# Substitutions in a minibinder against an Arthrobacter dodecin domain-containing protein

Target, a dodecin domain-containing protein from Arthrobacter: MTQHRSAFSLTVTAPSGQPPESEIDQAVQTAITEALKEGTQGIKVTRHDYATFTVELAEDVTFGTTLEIDLVEHGHTKRR

Starting binder: DDNVNAFLLQRVISEDDGTRTYLLSLYLRDKATGEIRVHDFIATVLIKDLRDGGSVRVEFDFVDNGIRYRLTVIIYENTYTWELVEV

Backbone model:
Amino acid sequence: MTQHRSAFSLTVTAPSGQPPESEIDQAVQTAITEALKEGTQGIKVTRHDYATFTVELAEDVTFGTTLEIDLVEHGHTKRR
Amino acid sequence: DDNVNAFLLQRVISEDDGTRTYLLSLYLRDKATGEIRVHDFIATVLIKDLRDGGSVRVEFDFVDNGIRYRLTVIIYENTYTWELVEV
């Protein structure tokens, strides 16, 4: 299927070099709201660098759960 | 569940001296109204209990919109599963 991209994806970049915790929390809450409408996808949170995060609905994450991926810290993946 | 769609967010909020504390936020969307309600729970576990394929089971009873529920969470080292039932 060529349409396996998430229905919701938001990338957040911190403006002053600090992790954007408040923006990440808001993006996660929005993603949960979207996930609850369909009930089919979980949420993937990916850290691309210390200041840049993507929050997205993902078919490869179980609905009702989150998966956190940190590409900066040794590629270590945390599932939720 | 016939009344709500549910999503459980598990976050690590602290680690201290061999223990780990999770914030467990249960998001419920009311199927009749679309209202989203959030219930927060705290679980503290010994990190050693998660090693070598171990897990920790926690349960929370609560009331939402007049209905009594039991949330059961099985916490593993790198993932979690959960079940919500009316009791």

All structures and binding changes here were computed, and none was measured in the lab.

## Trial 1: Q10I + Y80F

Binder Q10 grazed target T66, while binder Y80 lay against target T65 and hydrogen-bonded to the T66 backbone. The two substitutions greatly loosened the predicted grip. No reliable pose emerged, so blame could not be assigned, though both removed polar groups near target T66.

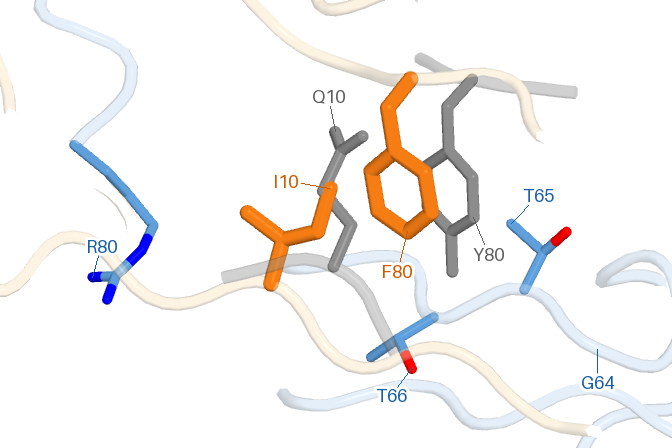
Q10I and Y80F near target G64, T65, T66 and R80, with old side chains gray, new ones orange and target residues blue. The close-ups each come from a single predicted structure, whose polar contacts are dashed; the discussion ignores those that don't recur across predictions.

## Trial 2: R11K + N78G

Binder R11 formed a salt bridge with target D25, and binder N78 brushed the target's tail. The pair left the modelled interaction essentially alone. Lysine kept the bridge, suggesting that either positive side chain could serve.

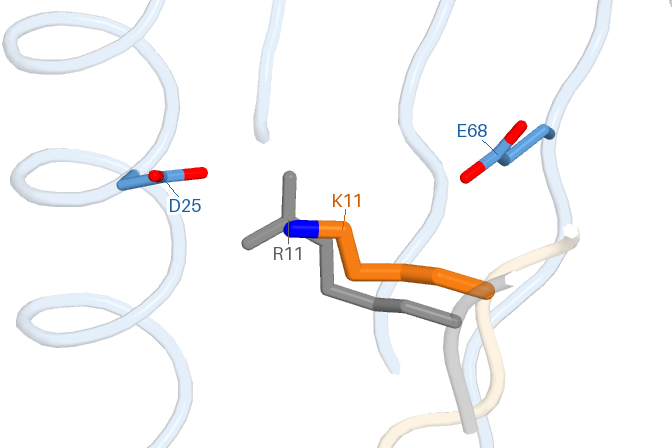
R11K with target D25 and E68.

## Trial 3: L8D + Y27D

Binder L8 made a backbone-to-backbone hydrogen bond with target G64, and binder Y27 rested on target I32. These substitutions appeared to leave predicted affinity far lower, with no dependable pose. Aspartate is a poor strand former and a poor partner for isoleucine, so either could have hurt.

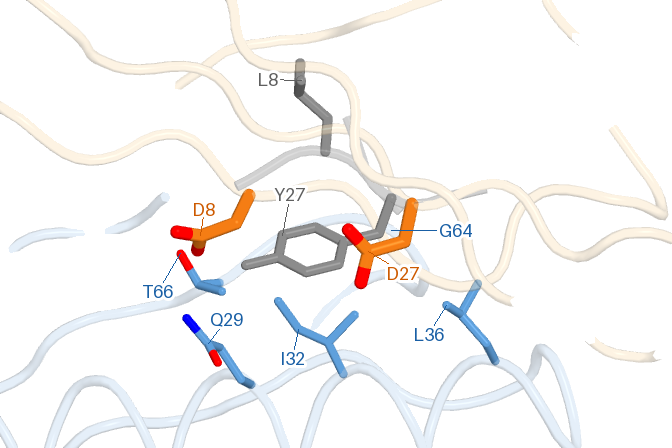
L8D and Y27D, laid onto the earlier design's pose, with target Q29, I32, L36, G64 and T66.

## Trial 4: N5Y + L9K

Binder N5 hydrogen-bonded to the backbone of target L36, and binder L9 touched target V28, I32 and T66. With both replaced, the computed grip loosened. The pose was uncertain, but a charge against that largely nonpolar patch was a plausible cost.

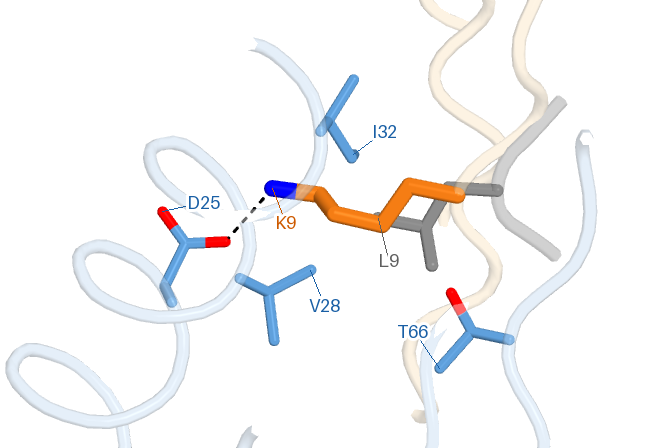
L9K with target D25, V28, I32 and T66.

## Trial 5: A6S + L8M

Binder A6 only skimmed target L36, F63 and G64, while binder L8 held the backbone bond to G64. The pair greatly weakened the predicted interaction. No trustworthy pose remained, and the old contacts did not explain so large a loss.

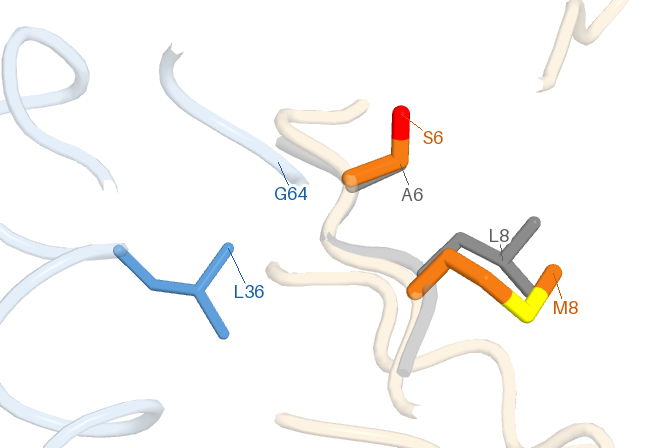
A6S and L8M with target L36 and G64.

## Trial 6: N5L + Q10E

Binder N5 bonded to the target L36 backbone, and binder Q10 lay at the fringe, by target T66. Predicted affinity came out higher, and this variant became the parent sequence. Binder L5 packed against target L36 and G39, while binder E10 grazed target R80. Nonpolar packing may have outweighed the lost hydrogen bond, though neither substitution was tested alone.

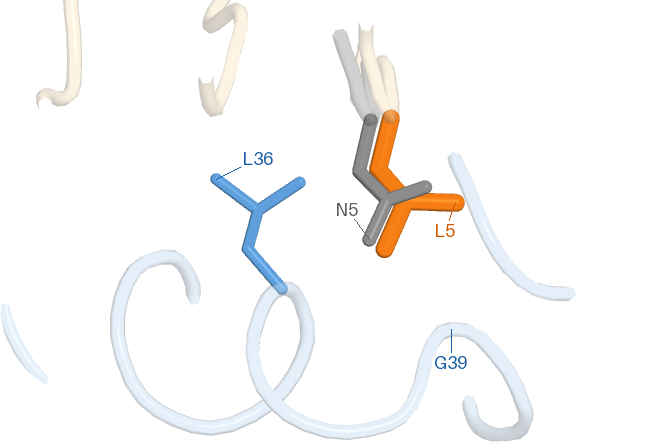
N5L with target L36 and G39.

## Trial 7: L8H + L9H

In the new parent sequence, L8 bonded to target G64 and L9 touched target V28 and I32. Two histidines loosened the modelled grip. Those contacts survived, but the more polar imidazole may have suited the nonpolar patch less well.

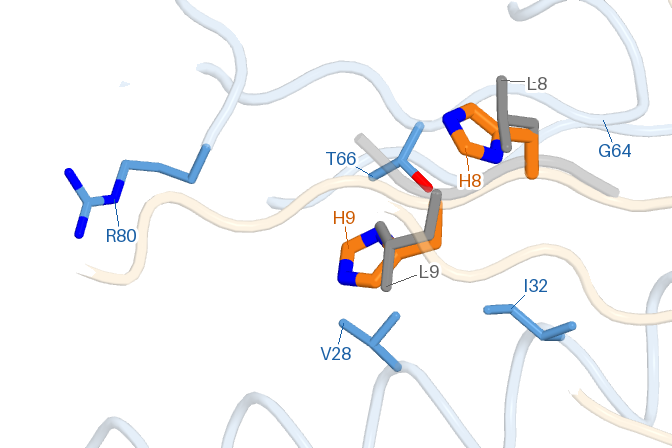
L8H and L9H with target V28, I32, G64, T66 and R80.

## Trial 8: L9W + K48S

Binder L9 covered target V28 and I32, whereas binder K48, in a loop, had no lasting target contact. This pair greatly strengthened the predicted interaction and was carried into the parent sequence. Binder W9 spanned target D25, V28, Q29, I32 and T66, reaching from helix to strand. Binder S48 stayed clear of the target, so the broad indole ring was the likelier cause.

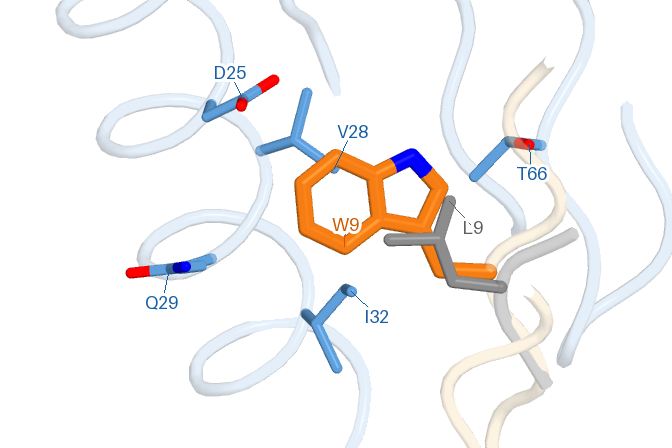
L9W with target D25, V28, Q29, I32 and T66.

## Trial 9: Y69W + W82Y

Binder Y69 lay off the interface, while binder W82 rested on target G64 and hydrogen-bonded to its backbone. Predicted affinity stayed about where it was, and so did the parent sequence. Binder Y82 kept both contacts and added target T65, so tyrosine apparently did the same job.

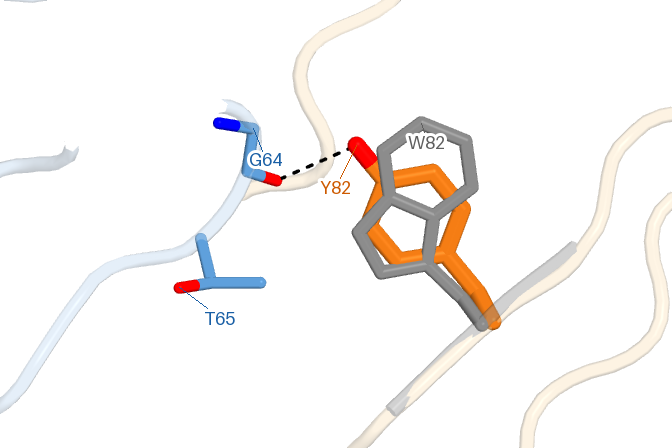
W82Y with target G64 and T65.

## Trial 10: A6P + W82Y

Binder A6 made glancing contacts, and binder W82 sat on target G64. With both substituted, the computed grip held about steady. Tyrosine behaved as before, and proline kept alanine's light contacts, a surprising tolerance for a residue that often disrupts strands.

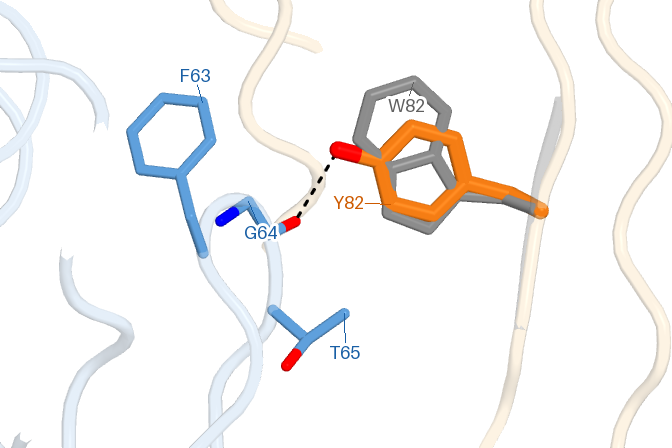
W82Y with target F63, G64 and T65.

## Trial 11: F7Y + R29D

Binder F7 nestled among target I32, A35, L36, G42, I43 and F63 through T66. Binder R29 touched target L36 and bonded to its backbone. The pair left the predicted interaction about the same. Binder Y7 kept most of the packing and bonded to the backbones of target I43 and T65. Binder D29 lost its bond to target L36, but binder K31 supplied one. Binder I36 lost target T33, and binder Y80 lost a bond to target T66. Gains and losses may have cancelled.

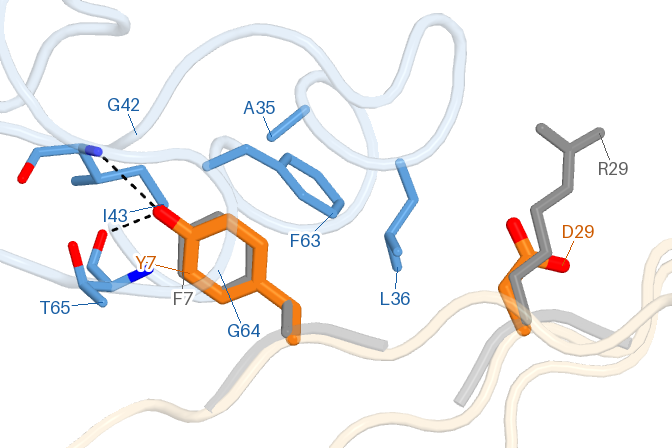
F7Y and R29D with target A35, L36, G42, I43, F63, G64 and T65.

## Trial 12: L5V + T79D

Binder L5 now lay against target L36 and F63, and binder T79 had no persistent contact. Expected affinity was little changed. Valine reached the same two residues, so a smaller aliphatic side chain seemed sufficient.

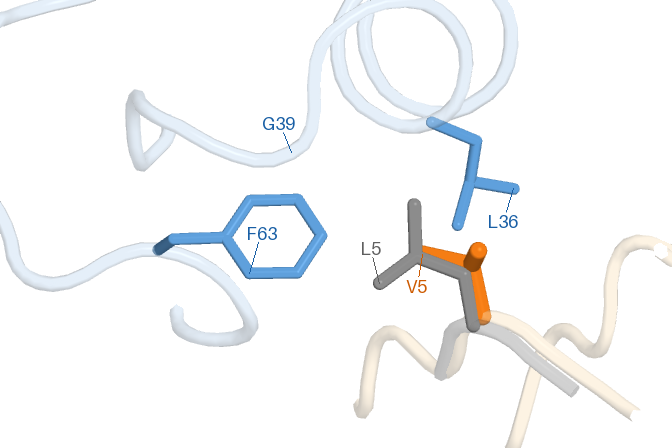
L5V with target L36, G39 and F63.

## Trial 13: W9F + E10M

Binder W9 stretched from the target helix to T66, while binder E10 brushed target T66 and E68. These substitutions loosened the predicted grip. Binder F9 reached only target V28 and I32, and binder M10 made no lasting contact. The smaller ring probably covered too little surface.

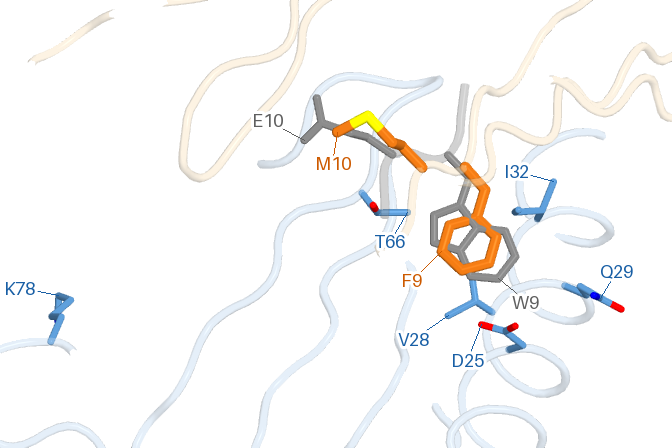
W9F and E10M with target D25, V28, Q29, I32, T66 and K78.

## Trial 14: L5F + R11E

Binder L5 touched target L36 and F63, and binder R11 paired with target D25. The substitutions sharply weakened the modelled interaction and left no credible pose. Glutamate would be expected to repel target D25, although the bulkier phenylalanine could also have contributed.

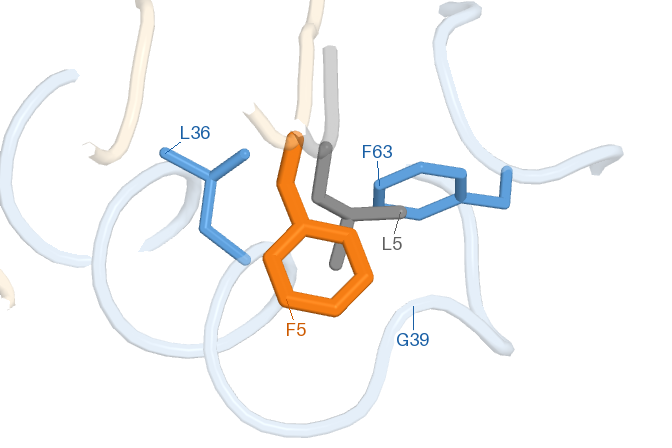
L5F with target L36, G39 and F63.

## Trial 15: L8V + W9M

Binder L8 bonded to target G64, beside the broad footprint of binder W9. Predicted affinity fell far lower. Valine preserved the backbone bond, but methionine touched only target V28, again pointing to lost coverage at position 9.

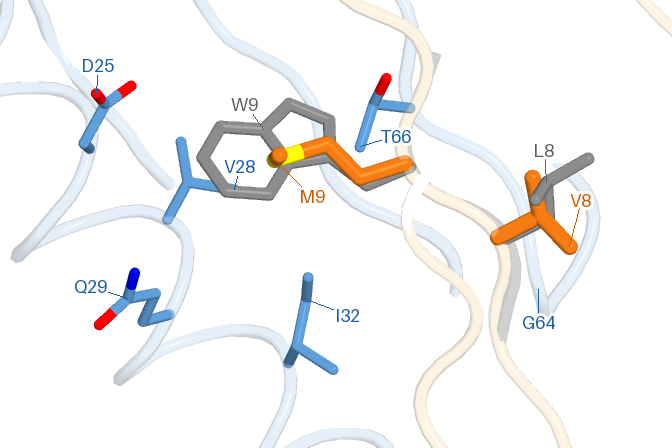
L8V and W9M with target D25, V28, Q29, I32, G64 and T66.

## Trial 16: F7Q + R11A

Binder F7 filled the pocket between the target's helix and strands, and binder R11 bridged to target D25. Replacing both greatly loosened the computed grip. Binder Q7 touched only target I32 and G64, bonding to the latter's backbone, and the salt bridge vanished. Binder L5, L8 and W9 also lost contacts, suggesting that the strand had lost its anchoring.

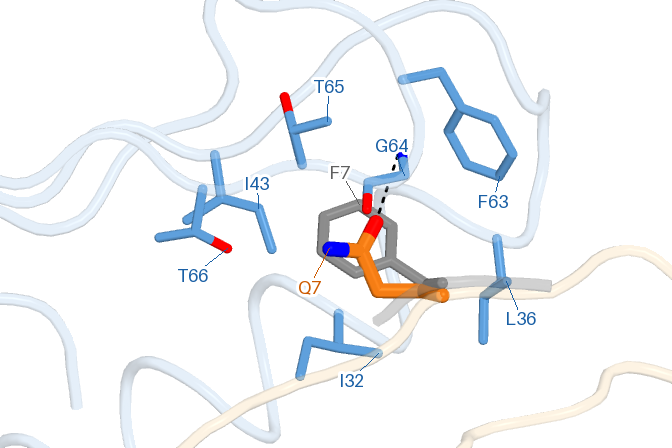
F7Q with target I32, L36, I43, F63, G64, T65 and T66.

## Trial 17: V12M + E77D

Binder V12 grazed target R80, and binder E77 had no stable contact. The pair left the predicted interaction much as it was. Methionine merely brushed target R79, so both positions seemed peripheral.

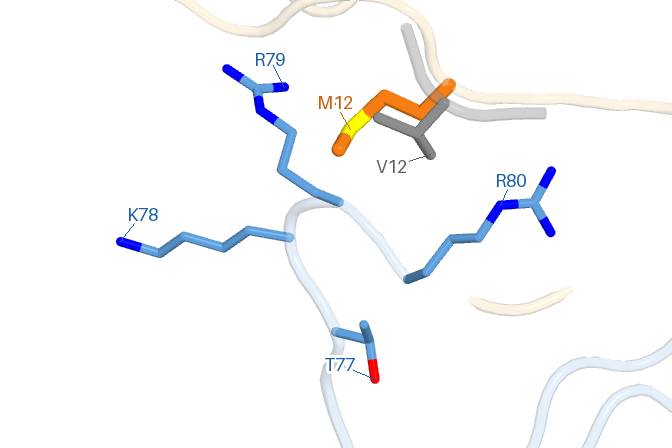
V12M with target T77, K78, R79 and R80.

## What the predictions favored

The best design came from trial 8 and carried N5L + L9W + Q10E + K48S. It had a confidently modelled interface and was predicted to bind far better than the start.

Final binder: DDNVLAFLWERVISEDDGTRTYLLSLYLRDKATGEIRVHDFIATVLISDLRDGGSVRVEFDFVDNGIRYRLTVIIYENTYTWELVEV

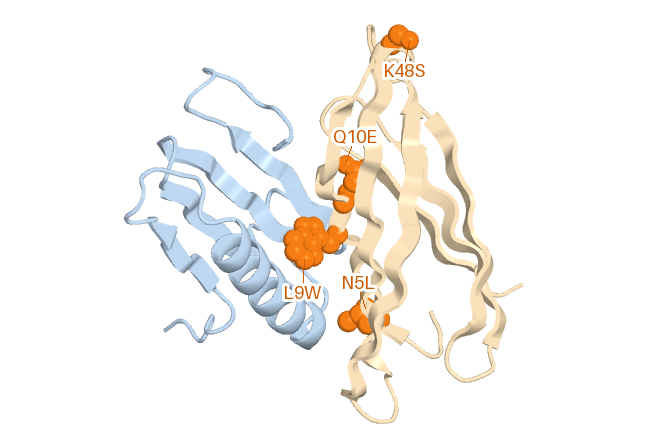
The final complex, with the target pale blue, the binder pale orange and side chains that differ from the start as orange spheres.

The predictions favored a binder whose first strand bonded to target G64 through the backbone at position 8 and laid large side chains against the target helix. Along that strand, they favored leucine or valine at 5 against target L36 and F63, phenylalanine or tyrosine in the pocket at 7, tryptophan at 9 across target D25 to I32, and arginine or lysine at 11 opposite target D25. Binder Y27, R29 and I36 added helix contacts. Binder Y80 and a hydrogen-bonding aromatic at 82 held target G64 through T66.

Variants with a smaller or charged residue in place of binder W9 or L9, glutamine at 7, or no positive charge at 11 were disfavored, as was every variant that replaced binder L8. Because substitutions always came in pairs, each of these preferences remained an inference.